# Editing a minibinder against a DUF4276 family protein

The target is a DUF4276 family protein from Eubacteriales.

Target sequence: MTKKVILFLVEGPTDEDALAVIFTKLVNDHDIEFDVLHTDITADENMTVKYIEERIDKEIQKYLLKNLFIVADDILKVIQIIDTDGAFIPPSLVRQSENGKTEYFDTHIEAKNKDRLIRRNLSKRKIVYSLYNQETVAGFPYEIYYFSRNMEHVLHDRAEDLTDDEKENLAFDIADQYTDQPEKFLEYLYDDGFHVCGTYKDTWEFIMDGNHSLNRYCNVAVFFEQLGIGLEKTEG

Starting binder sequence: SAEQAFRSEFRHLAVRAALARLNGNARQHRETIEDLQELLSRYDDPAVKQRSLERYAKLFTDESLAQLRRFAQ

In silico complex, binder last:
Amino acid sequence: MTKKVILFLVEGPTDEDALAVIFTKLVNDHDIEFDVLHTDITADENMTVKYIEERIDKEIQKYLLKNLFIVADDILKVIQIIDTDGAFIPPSLVRQSENGKTEYFDTHIEAKNKDRLIRRNLSKRKIVYSLYNQETVAGFPYEIYYFSRNMEHVLHDRAEDLTDDEKENLAFDIADQYTDQPEKFLEYLYDDGFHVCGTYKDTWEFIMDGNHSLNRYCNVAVFFEQLGIGLEKTEG
Amino acid sequence: SAEQAFRSEFRHLAVRAALARLNGNARQHRETIEDLQELLSRYDDPAVKQRSLERYAKLFTDESLAQLRRFAQ
């Protein structure tokens, strides 16, 4: 059986640093590749689904050009992992900051520029809603998953703003802790404190509701479940 | 800072080398080890380089680690 490729698109290099080796050890029937999709879904209120799909396609084509013995049919699926960053909350939960800084809370966002953040959030909501309802993107099987509010919040319970150095150190800590025991990382993804139960679609409907995208939630375990890679669940 | 940039690039390349090895991609692994050797050659502080190799040693084979240590002086 020829191994197929699962291509992960993540928001930054610390995501790859934390996850790539662990995921590769957990998924041994397929090759795991990571790339950074630098196009922030929330960068611009004029961002469109078509633009993001074109960027995803460009990343896939870049991978194929770099790997001349791999053809499009060798890609089993493309997996995007995003941080929610509170983007799916109602606009009424975005407040104007009094100190000139954007700050994230469990209940609301205090934005440097309220109206701009609302527009960016609504744009991200629209794009992500379209993406999770698509079975293919750019002609490739596609799924999208989240860390909410972000990866550091889920994996380390650190909800505060972190410096780049702090994020890097936390990514190292995850990799160091789990590289030799990747099954324990999979077990951790099912932690009752943040794991969202249900089907792929159920987990997206959940995070899109209310203030859930500001709170500690993750649906990445569903990816492993759908591949048949998992630990026996003691209770369904 | 120059140290922060070095540490970030070192870690990223170390992860890429480990991924290439686990995927059985010998060409990518060799190229990434060569990139690590060049990164180590460019950076001047031996203590920082030694700490980086120690911190990420689990990501390398013994052979690769020995090769990289020659460039960390």

Every structure and binding effect described here is computed rather than measured.

## Ser8Thr

The starting binder is the first template, the design each edit is compared with. What does Ser8Thr in its helix 1 do?

Result: Predicted affinity is essentially unchanged, and the template stays. Serine grazes target Glu168, while threonine grazes target Pro13. Neither small hydroxyl side chain appears to engage the target much.

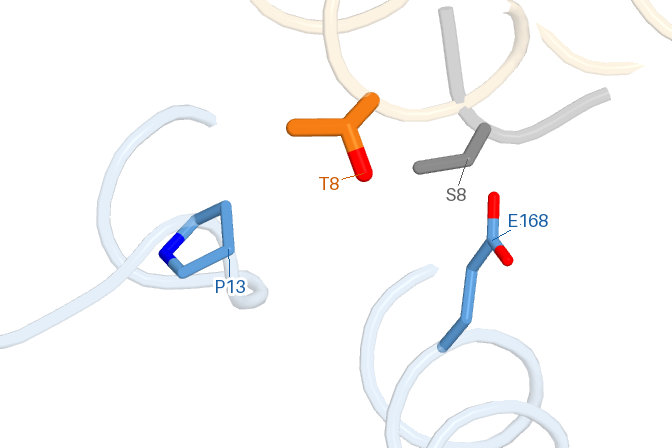
Ser8Thr beside target Pro13 and Glu168, with the old side chain gray, the new one orange and target residues blue. Dashes in these pictures mark polar contacts in a single prediction; only those that persist from model to model count as bonds in the text.

## Val15Thr, Arg16His and Leu19Ile

How does the design fare with Val15Thr, Arg16His and Leu19Ile, all in helix 1?

Result: It scores far above the template and replaces it. Where valine rests against target Asp17, threonine rests against target Glu16. Histidine trades arginine's salt bridges with target Glu16 and Glu33 for a hydrogen bond to Glu16. Isoleucine only brushes target Ala20 and Thr24, where leucine packs, along with nearby residues.

Binder His12 also gains contacts with target Glu16 and His38. The helix may sit better overall, but no single edit can take the credit.

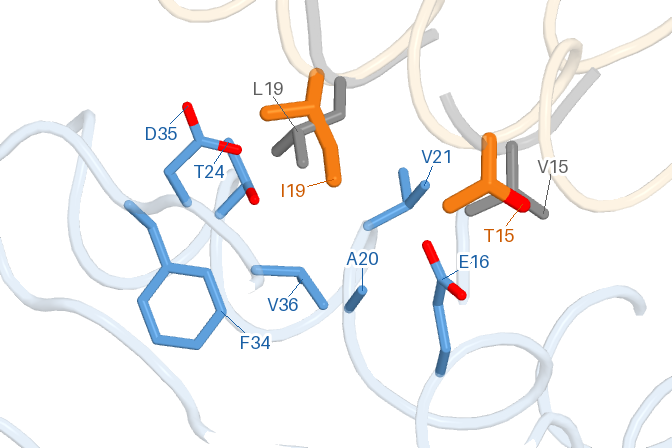
Leu19Ile and Val15Thr among target Glu16, Ala20, Val21, Thr24 and Phe34 to Val36.

## His16Arg and Arg55Glu

What follows from pairing His16Arg in helix 1 with Arg55Glu in helix 3?

Result: Computed binding goes down sharply, and both edits are dropped. The restored arginine lacks histidine's hydrogen bond to target Glu16. Binder Glu55 still lies against target Phe172 but loses the hydrogen bond to target Asn169, and binder Arg7 loses its salt bridges. A negative charge probably suits this acidic surface poorly, though either edit could be responsible.

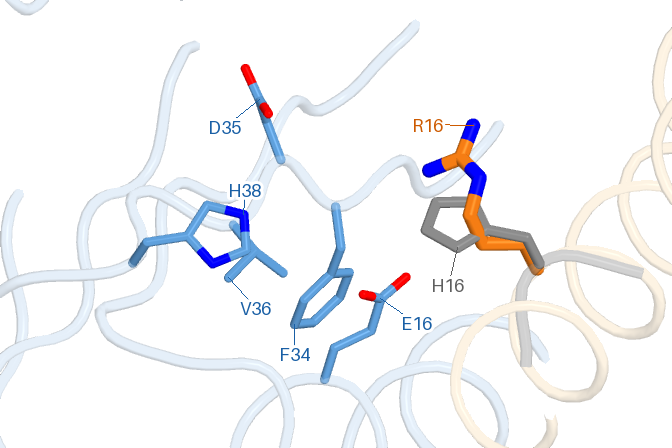
His16Arg with target Glu16, Phe34, Asp35, Val36 and His38.

## Ala5Glu, Arg42Asn and Tyr56Asn

What happens with Ala5Glu, Arg42Asn and Tyr56Asn, in helices 1, 2 and 3 respectively?

Result: The design underperforms in silico and is set aside. Binder positions 5 and 42 have no lasting target contact before or after, while Asn56 gives up tyrosine's aromatic packing against target Phe172. The binder shifts, and its Arg11 loses a salt bridge to target Asp17. Which edit drives this is unresolved.

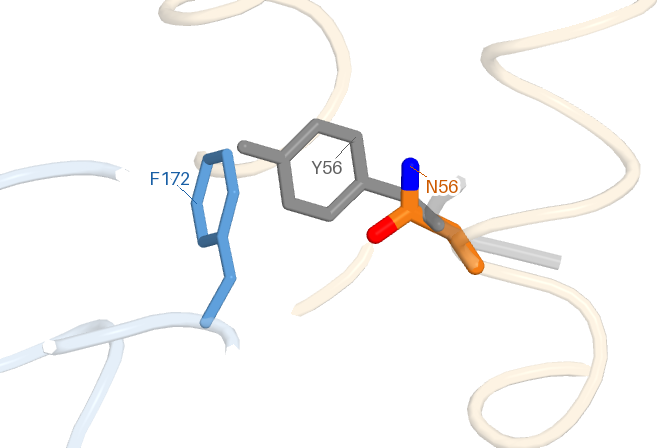
Tyr56Asn beside target Phe172.

## Arg7His and Asn23Lys

How do Arg7His and Asn23Lys, toward opposite ends of helix 1, affect the design?

Result: Predicted affinity decreases greatly, so the template stands. In the template, Arg7 forms salt bridges with target Asp165 and Glu168, and binder Asn23 hydrogen-bonds to target Asn28 and the backbone of target Phe34. The edited binder cannot be placed reliably. Mostly neutral histidine may be a poor partner for the acids, and lysine cannot accept hydrogen bonds as an amide does.

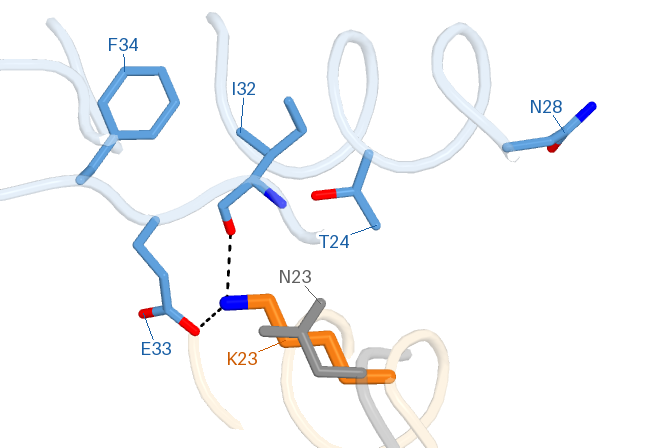
Asn23Lys with target Thr24, Asn28, Ile32, Glu33 and Phe34.

## Ser8Arg

What is the effect of Ser8Arg in helix 1?

Result: Computed binding goes up, and Arg8 joins the template. Neither side chain holds a steady contact with the target, so contacts do not explain the gain. Longer-range attraction to the acidic surface is one possibility.

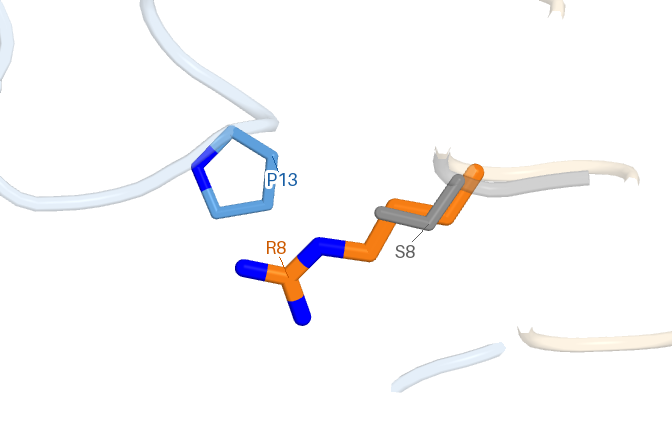
Ser8Arg near target Pro13.

## Gln4Arg

How does Gln4Arg, near the start of helix 1, compare with the template?

Result: The two score about level, and the edit is not kept. Glutamine only skims target Asp165, whereas arginine forms salt bridges with target Asp165 and Glu168. Binder Arg11 loses its own bridge to that glutamate, which may cancel the benefit.

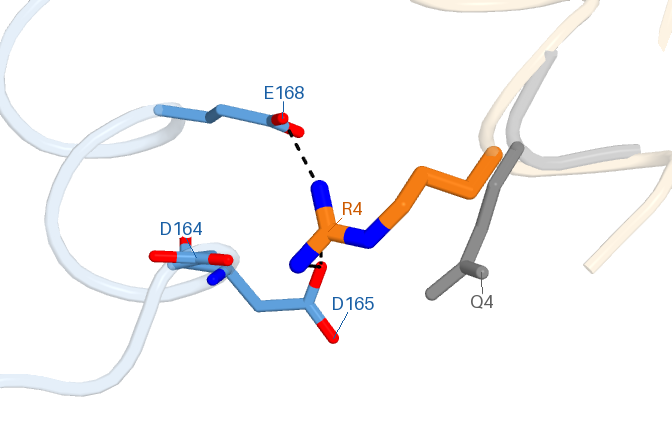
Gln4Arg with target Asp164, Asp165 and Glu168.

## Lys58Leu

What does Lys58Leu in helix 3 do?

Result: The design scores far below the template, which keeps its lysine. That lysine pairs with target Asp176 and Asp180 and hydrogen-bonds to the backbone of the former. Uncharged leucine makes no lasting contact, suggesting that this acidic patch needs a positive partner.

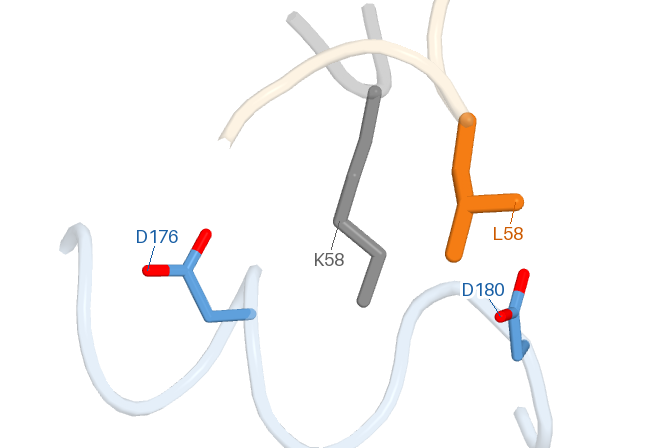
Lys58Leu beside target Asp176 and Asp180.

## Glu3Asp, Gln28Lys and Asp62Pro

What comes of combining Glu3Asp in helix 1, Gln28Lys in helix 2 and Asp62Pro in helix 4?

Result: Predicted affinity decreases, and none of the edits is retained. These positions have no steady target contact in either design, so the cause is probably indirect. Proline may disturb helix 4, and elsewhere binder Thr15 loses its packing against target Glu16.

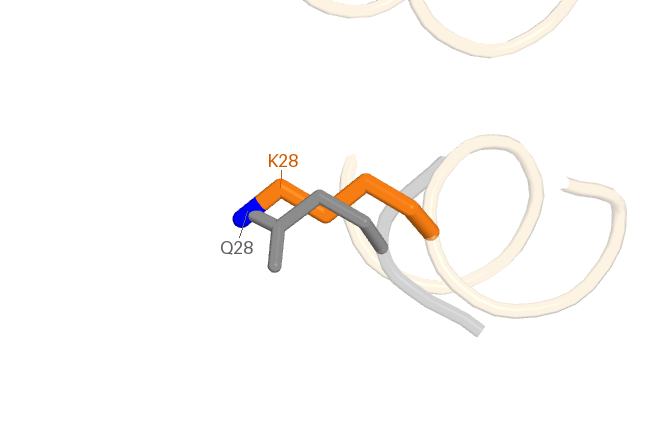
Gln28Lys, with no target residue close enough to be drawn.

## Gln4Arg and Tyr56Asn

What happens when Gln4Arg and Tyr56Asn are made together?

Result: The design outperforms the template in silico and takes its place. Binder Arg4 again bridges to target Asp165 and Glu168, while binder Asn56 leaves target Phe172. Binder Arg11 now lies against that ring and hydrogen-bonds to the backbone of target Asp17, and binder Arg8 gains a salt bridge to the same aspartate.

Since Gln4Arg alone makes little difference, removing the tyrosine appears to help in this setting, perhaps by letting the arginines rearrange.

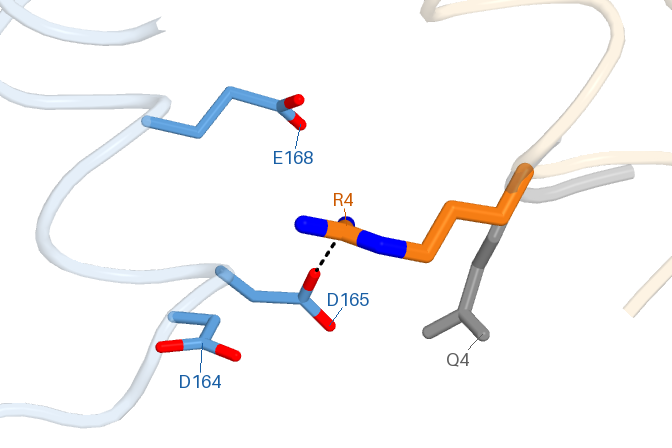
Gln4Arg near target Asp164, Asp165 and Glu168.

## Thr15Phe

How does the design respond to Thr15Phe, midway along helix 1?

Result: Computed binding goes down steeply, and threonine stays. It fits against target Glu16, whereas the phenylalanine design has no dependable modelled position on the target. The ring is plausibly too bulky for a site that accommodates valine or threonine.

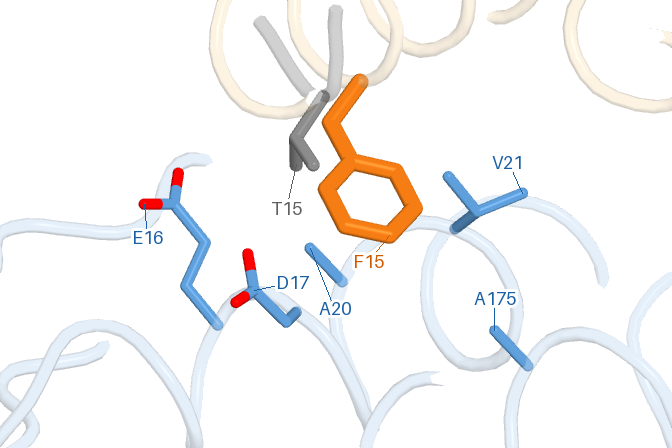
Thr15Phe among target Glu16, Asp17, Ala20, Val21 and Ala175.

## Leu22Ala

What does Leu22Ala, late in helix 1, change?

Result: Predicted affinity decreases substantially, so the edit is discarded. Leucine lies across target Thr24 and Lys25, but alanine reaches only the lysine, probably burying less nonpolar surface. Farther along the helix, binder Arg11 loses its bonds to target Asp17.

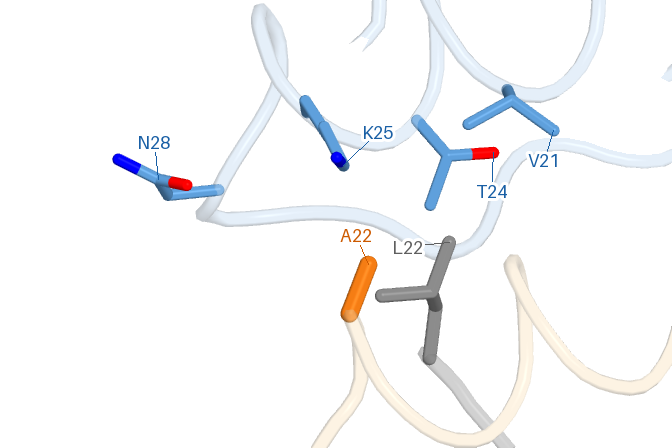
Leu22Ala with target Val21, Thr24, Lys25 and Asn28.

## Leu22Gln and Asn23Ser

How do the adjacent edits Leu22Gln and Asn23Ser fare?

Result: The design underperforms by a wide margin in silico, and the template remains. No trustworthy complex emerges, so the new contacts are unknown. Polar glutamine may replace leucine's packing poorly, and serine may be too short for asparagine's hydrogen bonds to target Asn28 and Phe34.

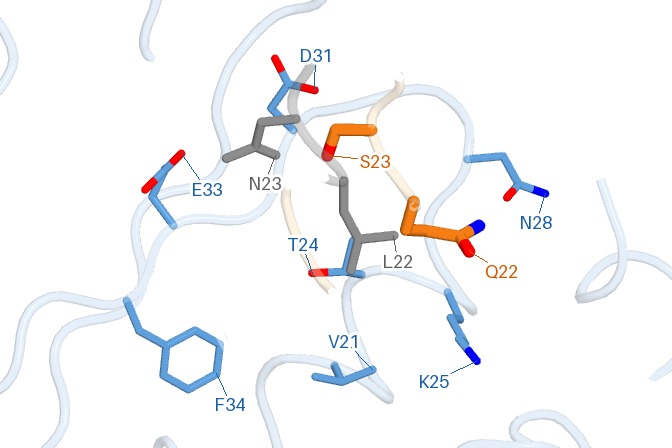
Leu22Gln and Asn23Ser near target Thr24, Lys25, Asn28, Glu33 and Phe34.

## Arg11Gly and Leu59Phe

What is the outcome of Arg11Gly in helix 1 with Leu59Phe in helix 3?

Result: Computed binding holds roughly steady, and the template is unchanged. Glycine gives up arginine's bonds to target Asp17 and its packing against target Phe172. Phenylalanine settles against target Val21, which leucine hardly reaches, and binder Thr15 gains contact there too. Added nonpolar packing may offset the lost polar bonds.

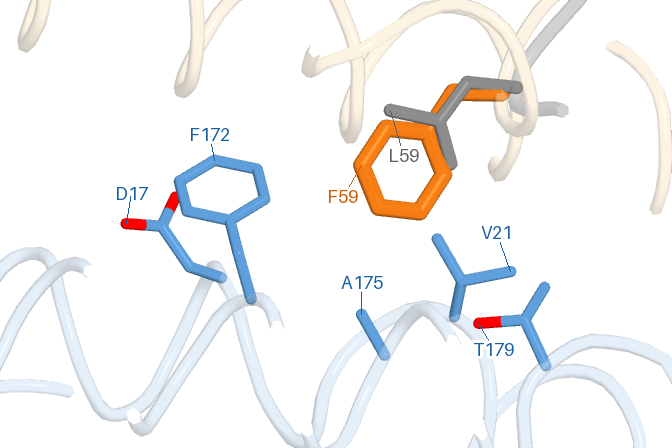
Leu59Phe among target Asp17, Val21, Phe172, Ala175 and Thr179.

## Arg8Ser and Leu22Met

Where do Arg8Ser and Leu22Met, both in helix 1, leave the design?

Result: It scores far below the template and is dropped. Serine offers just a hydrogen bond to target Glu168, replacing arginine's salt bridges to target Asp17 and Glu168 and its contact with target Pro13. Methionine keeps leucine's partners and adds target Val21. The earlier gain from Ser8Arg points to the lost arginine, although methionine may contribute.

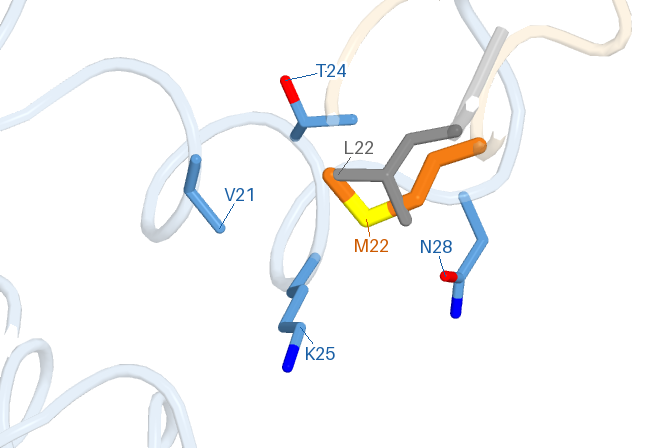
Leu22Met with target Val21, Thr24, Lys25 and Asn28.

## Arg8Leu, Ile19Met and Asn23Tyr

What do Arg8Leu, Ile19Met and Asn23Tyr do along helix 1?

Result: Predicted affinity decreases sharply, and the template stays. Leucine touches target Glu168 but cannot pair with its charge. Methionine contacts target Ala20 instead of Asp35. Tyrosine hydrogen-bonds to target Thr24 and the backbone of target Ile32 in place of asparagine's partners. Together, the new contacts apparently fail to make up for the old.

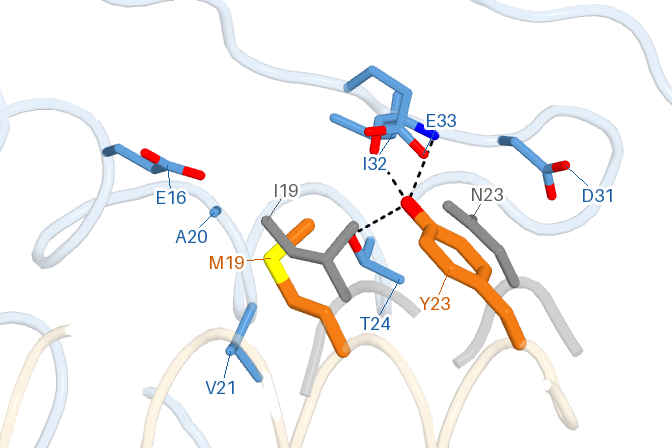
Asn23Tyr and Ile19Met near target Ala20, Thr24, Asp31 and Ile32.

## Arg4His, Lys58Tyr and Leu59Glu

How does Arg4His in helix 1 combine with Lys58Tyr and Leu59Glu in helix 3?

Result: Computed binding goes down greatly, and the edits are left behind. Histidine merely grazes target Asp165 and Glu168. Tyrosine leans on target Asp176 and Thr179 without lysine's salt bridge to target Asp180. Glutamate, like leucine, scarcely meets target Val21. All three edits make the binder more negative, which likely disfavors this acidic site.

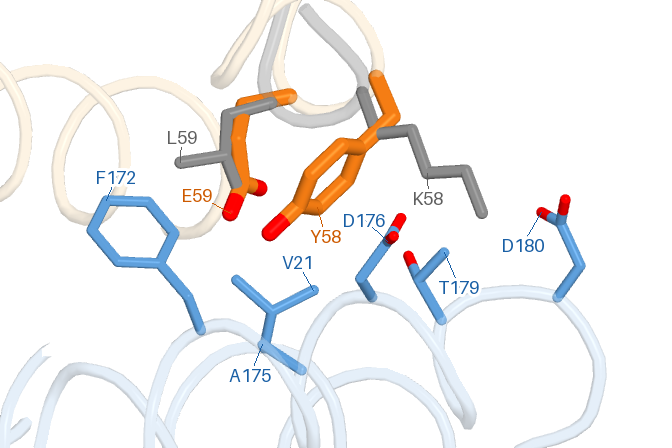
Lys58Tyr and Leu59Glu near target Val21, Asp176, Thr179 and Asp180.

## The final design and what the target wants

The best design carries Gln4Arg, Ser8Arg, Val15Thr, Arg16His, Leu19Ile and Tyr56Asn. It scores far above the starting binder, and its interface is predicted with confidence.

Final sequence: SAERAFRREFRHLATHAAIARLNGNARQHRETIEDLQELLSRYDDPAVKQRSLERNAKLFTDESLAQLRRFAQ

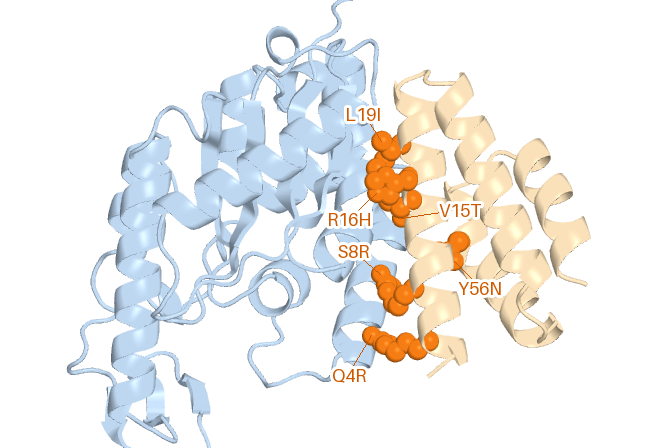
The final complex, with the target pale blue, the binder pale orange and side chains that differ from the start as orange spheres.

The predictions favor long, positive side chains facing the target's acids. In binder helix 1, Arg4, Arg7, Arg8 and Arg11 together engage target Asp17, Asp165 and Glu168. In helix 3, binder Arg55 and Lys58 engage target Asp176 and Asp180. Single edits support binder Arg8 and Lys58 most directly, while Arg11 can be given up when Phe59 comes with the change.

Along the rest of helix 1, the predictions favor a compact residue at binder position 15, with His12 and His16 hydrogen-bonding to target Glu16 and binder Ile19 resting on target Asp35. They also favor leucine at position 22, against target Thr24 and Lys25, and probably asparagine at 23, although that position is only edited alongside others.

The changes to avoid, by these predictions, are a bulky ring at binder position 15, a shortened side chain at 22, loss of positive charge at 8 or 58 and, more tentatively, new acidic residues on the target-facing side of helix 3.